# Designing a minibinder against a Tumebacillus DUF4178 domain-containing protein

Target: MSVFDRIKNIWKANQNEGTQVVQRTLTNLQIGDIVSYDLEDYKVVGITTYRSGGQVKTGYVLSGPKNGYLMVEQKESIRAFLYETLDARLENPEEINHEMIYDDESYFEAARGEATVNVQGASAFNHYDIVYWWMHLSDDGKAMLFEWQSGEIIIRVGGKVKPSEVMILPGSE

Starting binder: NAGLENETDEERRERRQKFRAIRFMMNFLEGTVEVSDEDYRKIVAFFDEMSLQQLQFMFYLLEKAFR

The two are predicted to dock like this:
């Protein structure tokens, strides 16, 4: 039996399996799902849920060509930021100035806050603890995200992405 | 082939998303089993007739079957 015949048989055998439709949006990704943006493929290996008052954000730890981090918030529409998590760290919050310079570009503080997090899979954070965060924006719409629980401060660099440009393949794990 | 020159933004996005999905799925298959050139062409043609949602379900099935 050829690989093609095997694939056809798998498809045929499962089309009438009922309504087990695997529907994914950026708000319900699961560990094992594949995410692709700008021809770079990532696997979701961790999920962090941030809660602050009635607001919820979800951060996805992405394994792939870069140390990716996809931050998603549902308001009137889905807002998504795709970051690369840097290897570099800051040592303490006093190093986070109103203006931060990265790769010869200035980023200015646009927001800061705190959230309680729940974590699944890979995470830099302790479950049920508070994460403090700072978001800085450049004039051309790039973003820096600083995150801190204790110890060293995580640095993420990236920008806003259109949800419709993110390809999702649901995994089985 | 009327209307192809006037593809909507949504249609273009779906076409691009399908291309990326099929590329990933073929790389997945080639990483798990040996795929002849003939089977490769047949599988790509089979996937290309699917919608994006069908490709997503097909990948879920393939990952279960080939893991």

All structures and binding changes described here are computed predictions, not measurements.

## F46L and R67H

The candidate with F46L and R67H draws level with the starting design in the prediction. F46, in binder helix 2, lies against target F4, I7, K8 and W11, whereas the smaller leucine reaches only F4. H67 gives up a marginal contact with target S172. The lost packing has no evident cost, and the starting design remains the incumbent.

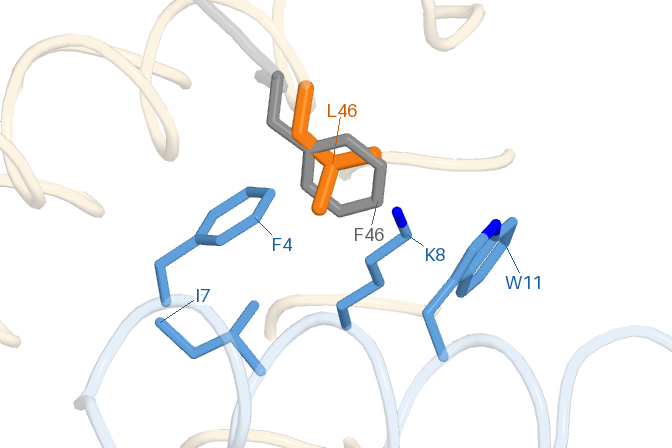
F46L beside target F4, I7, K8 and W11, with the old side chain gray, the new one orange and target residues blue. Throughout, dashed lines are the polar contacts of just the one model drawn; the text follows the consensus of the predictions, so the two can differ.

## R23Q and F24P

With R23Q and F24P, the modelled interface deteriorates. In binder helix 1, R23 forms a salt bridge with target D41, and F24 rests on target I34, D41 and L169. Neither replacement keeps these contacts, and the binder shifts. Proline also disrupts helices, but its effect cannot be separated from the lost charge. Both are dropped.

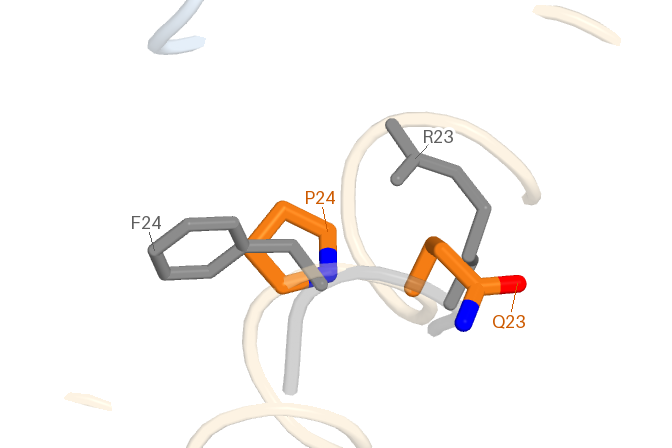
F24P and R23Q, with the old binder laid onto the new pose and no target residue near enough to draw.

## F47W and E63K

The pair F47W and E63K comes out behind in the prediction and is discarded. W47 meets target I7 just as phenylalanine does. In binder helix 3, however, E63 accepts hydrogen bonds from target S172, while lysine only grazes G171 and S172. Reversing this charge is the likelier cause, though the bulkier W47 may contribute.

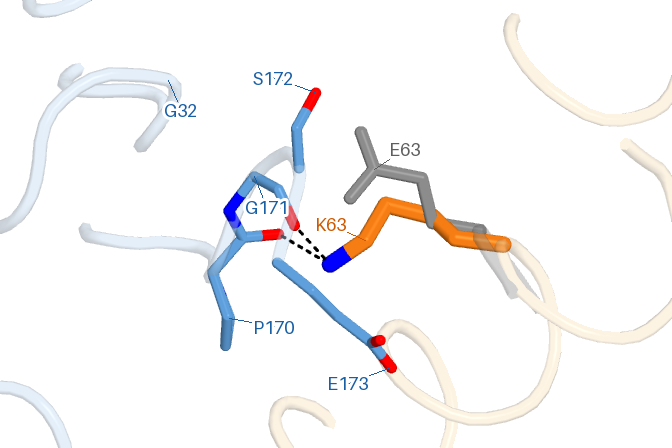
E63K near target G171, S172 and E173.

## Q17F

The modelled interface improves with Q17F alone. In binder helix 1, glutamine hydrogen-bonds to the backbone of target S164 and M167. The phenyl ring instead lies across E165, V166 and M167, while binder R13 picks up a bond to the S164 backbone. Broader packing plausibly compensates for the lost polar contacts, including the salt bridge from binder R23. This candidate becomes the incumbent.

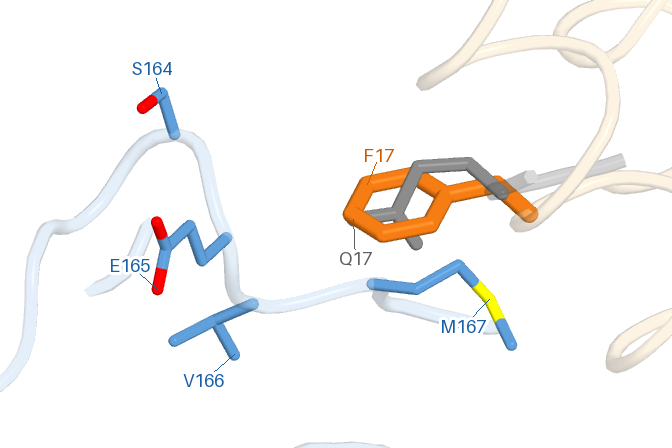
Q17F beside target S164, E165, V166 and M167.

## F24I and F46W

Combining F24I and F46W puts the candidate ahead in the prediction, and both are carried forward. Binder I24 still covers target I34, D41 and L169, and W46 still covers F4, I7, K8 and W11, now with a larger ring. Binder R16, R23 and R67 gain salt bridges to target E165, D41 and E173, respectively. Better fit or these charge pairs could explain the gain, and neither replacement can claim it alone.

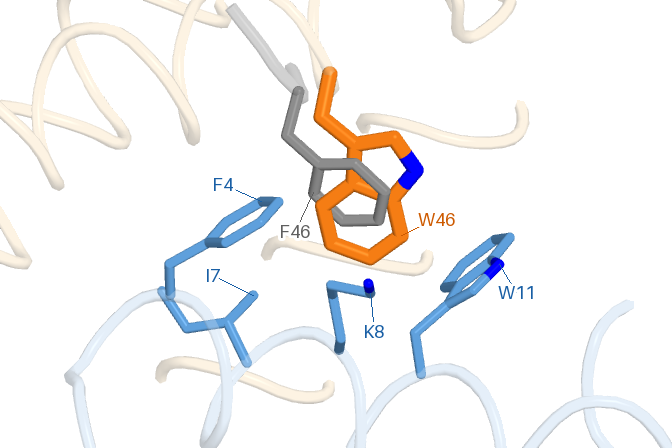
F46W against target F4, I7, K8 and W11.

## K42R and L61Q

K42R with L61Q leaves the prediction essentially unchanged, so the incumbent stays. Either basic side chain at binder position 42 leans on target F4. In binder helix 3, L61 touches target I10, W11 and N14; glutamine keeps only N14 but hydrogen-bonds to it. The polar contact may offset the lost hydrophobic ones.

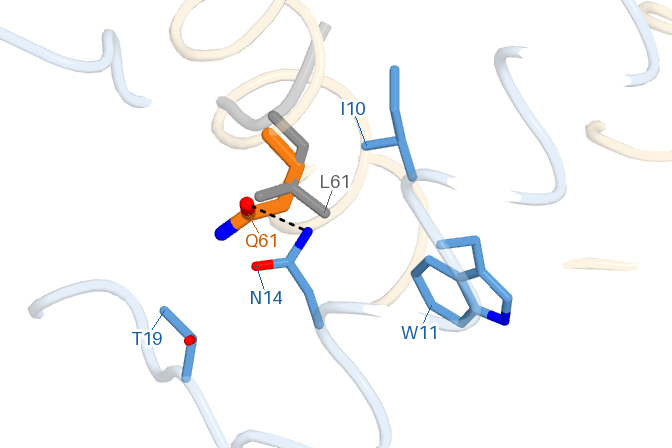
L61Q near target I10, W11 and N14.

## M50F and E63D

The candidate carrying M50F and E63D comes out ahead in the prediction and becomes the incumbent. In a binder loop, F50 takes over methionine's contact with target W11, offering one aromatic ring to another. The shorter D63 loses a salt bridge to target K43 but keeps the hydrogen bonds to S172 and fits against it. Binder R20 also engages target L39 and displaces R23 as the partner of D41. Which replacement matters more is unresolved.

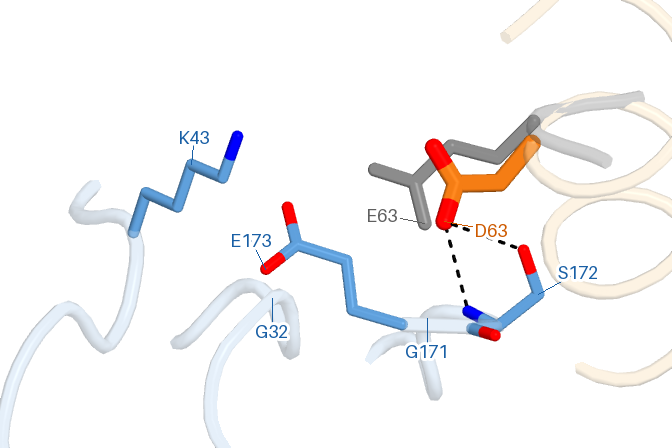
E63D near target K43, G171, S172 and E173.

## K42E and D48S

The modelled interface holds steady with K42E and D48S, and neither is kept. Binder E42 still touches target F4, suggesting that this contact uses the side chain's carbon stem rather than its charge. Binder position 48 has no lasting target contact in either form.

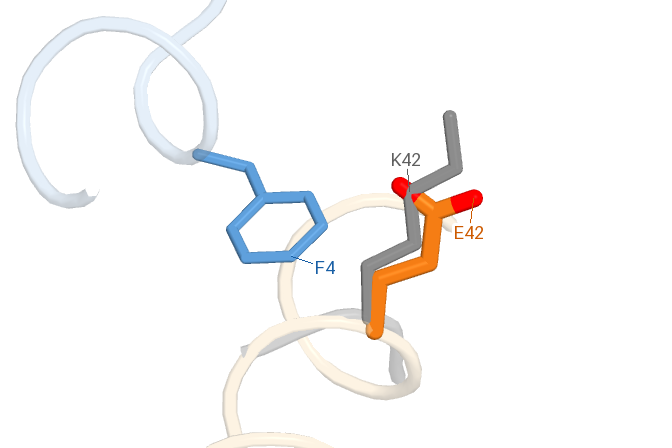
K42E beside target F4.

## D9E

D9E makes no appreciable difference to the prediction and is not adopted. This position in binder helix 1 has no persistent contact with the target, and the replacement preserves its charge.

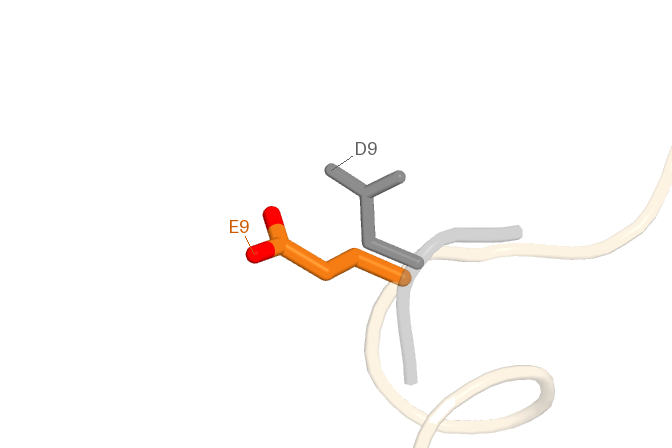
D9E, with no target residue near enough to draw.

## F17Q and E34D

F17Q together with E34D ties with the incumbent in the prediction, so neither is kept. Binder Q17 gives up target E165 and V166, retains M167 and bonds to the S164 backbone again. Binder loop position 34 only brushes target V3 either way. The earlier advantage of F17 may therefore depend on the surrounding sequence.

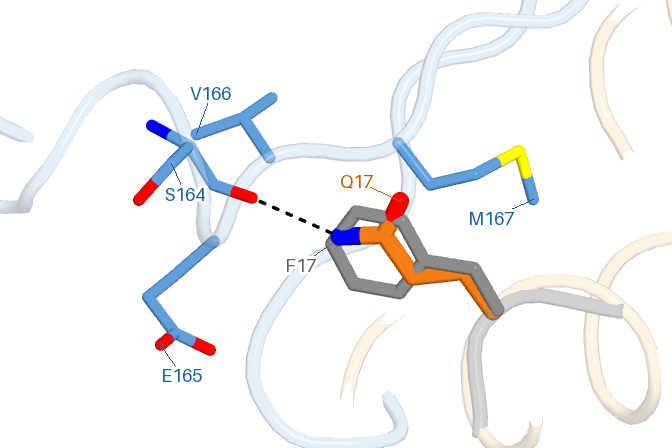
F17Q beside target S164, E165, V166 and M167.

## D39E and Q53E

With D39E and Q53E, the modelled interface is about as good as before, and the incumbent stands. Binder D39 bonds to the backbone of target V3; the longer glutamate also bonds to S2 and the F4 backbone. Binder E53 loses faint contacts with target T19 and Q23. Extra hydrogen bonds do not guarantee a predicted gain.

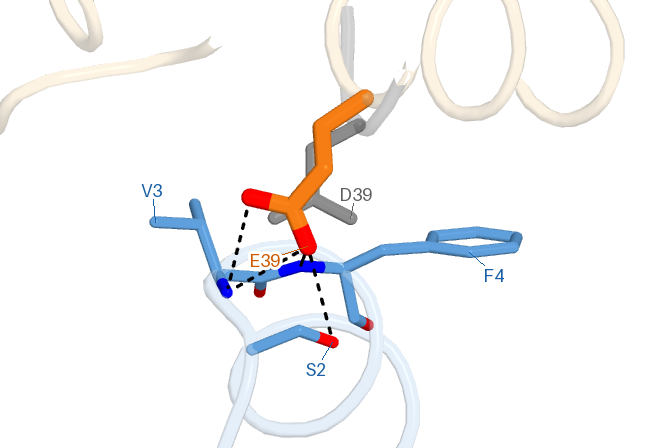
D39E beside target S2, V3 and F4.

## R16Y and L61Q

R16Y plus L61Q comes out even in the prediction and is set aside. Binder Y16 trades a salt bridge with target E165 for packing against L39. Binder Q61 again bonds to target N14, while binder M58 reaches I10, perhaps covering some of the surface leucine leaves.

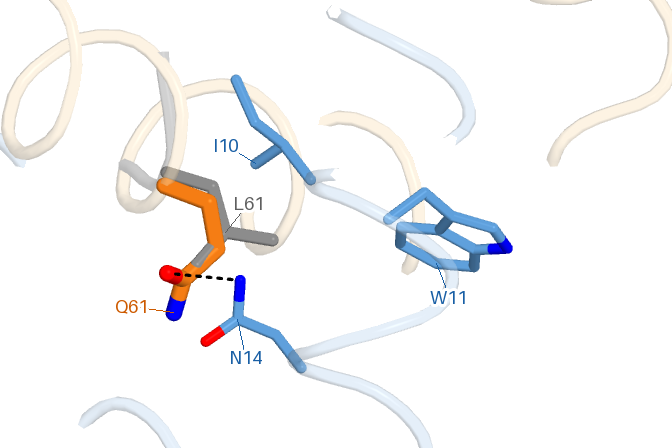
L61Q beside target I10, W11 and N14.

## L29N and F57Y

Under L29N and F57Y, the modelled interface deteriorates sharply, and the incumbent is retained. Binder L29 normally sits against target I7, and F57 spans target W11, N14, E17, G18 and V21. The candidate has no reliable placement, so its contacts cannot be interpreted. A polar asparagine beside I7 is a plausible liability, but this pair does not isolate it.

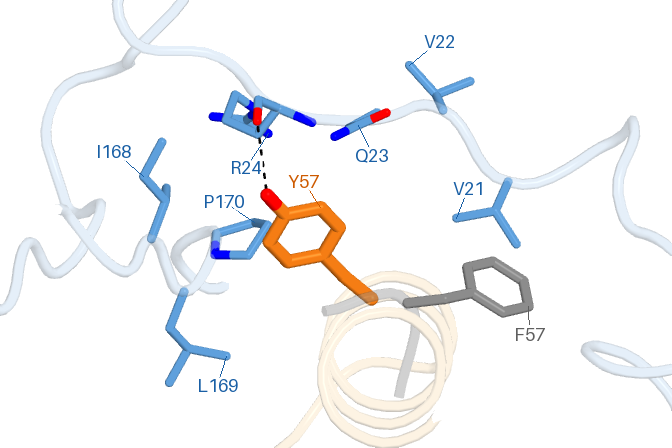
F57Y near target V21, V22, Q23 and L169.

## I43L and F59V

I43L with F59V falls far behind in the prediction and is rejected. Binder L43 preserves the contacts with target F4 and I7. In binder helix 3, F59 covers target I34, L169 and P170, but valine reaches only L169. Underfilling this hydrophobic patch is the likelier explanation, although leucine's different shape could also matter.

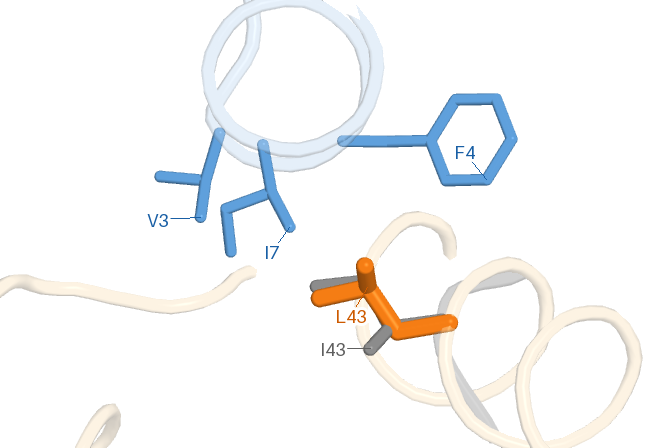
I43L beside target V3, F4 and I7.

## R13K and F57Y

The prediction is much the same with R13K and F57Y, and neither is retained. Binder K13 bonds to the backbone of target S164, a residue arginine simply rests against. Binder Y57 keeps target W11 and V21 and bonds to the N14 backbone. Tyrosine is tolerated here, which points toward L29N as the source of the earlier collapse.

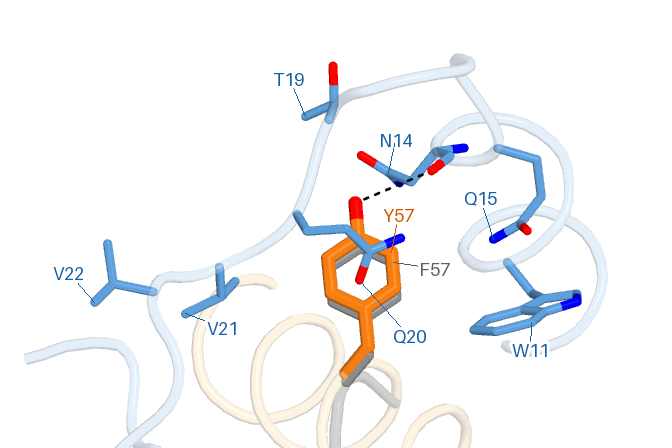
F57Y near target W11, N14 and V21.

## E34V and D63E

The modelled interface deteriorates greatly with E34V and D63E, so both are dropped. Binder V34 loses a slight contact with target V3, binder E63 loses hold of target S172, and the whole binder shifts. Binder I24 and K64 also separate from target I34 and S172, respectively. Since earlier incumbents accommodate E63, its length alone is an inadequate explanation; V34 or the combination may be responsible.

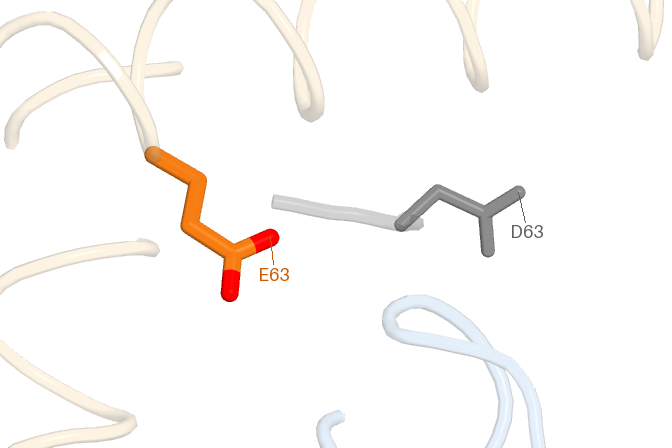
D63E, with the old binder laid onto the new pose and no target residue near enough to draw.

## K64Q

K64Q leaves the candidate level in the prediction, and the incumbent stays. This residue in binder helix 3 loses its packing against target S172 but keeps its hydrogen bond, which uses the binder's backbone and so does not require lysine.

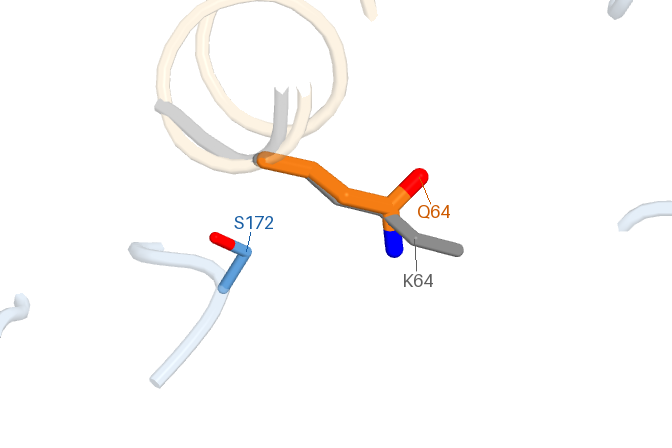
K64Q beside target S172.

## E30Q

E30Q has little effect on the modelled interface and is not adopted. Neither side chain at this position in binder helix 1 holds a target contact. Binder D63 now lies near the like-charged target E173, without an evident penalty.

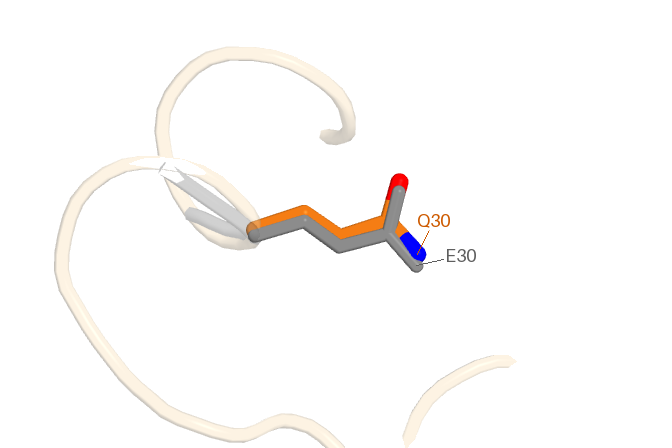
E30Q, with no target residue near enough to draw.

## What the target wants from a binder

The best design carries Q17F, F24I, F46W, M50F and E63D, and comes out far ahead of the starting design in the prediction.

Final binder: NAGLENETDEERRERRFKFRAIRIMMNFLEGTVEVSDEDYRKIVAWFDEFSLQQLQFMFYLLDKAFR

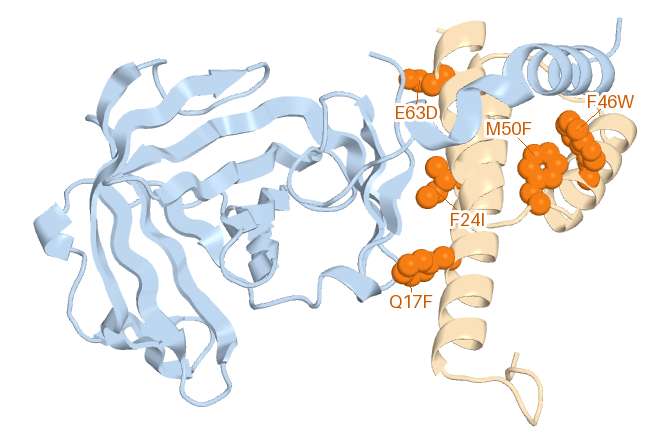
The final complex, with the target pale blue, the binder pale orange and side chains that differ from the start shown as orange spheres.

The predictions favor hydrophobic coverage of the target helix bearing F4, I7, I10 and W11. Binder L29, I43, F47, M58, L62 and F66 gather around I7, while the aromatic W46, F50 and F57 meet W11. The edges are more permissive: binder position 42 accepts either charge, 57 accepts tyrosine, and 61 accepts glutamine.

On the target's strands, the predictions favor hydrophobic side chains at binder positions 24 and 59, with isoleucine and phenylalanine covering target I34 and L169. Binder F17 adds packing around target M167, though its benefit appears to depend on context.

Around these patches, the favored design places acidic side chains at binder positions 39 and 63 to accept hydrogen bonds from target V3 and S172. Binder arginines face target D41, E165 and E173, although individual salt bridges come and go with little predicted effect.

The changes to avoid are proline at binder position 24, a polar residue at 29, a small residue at 59, lysine at 63, and E34V combined with D63E. Each warning comes from a paired replacement, so blame on any single residue remains an inference.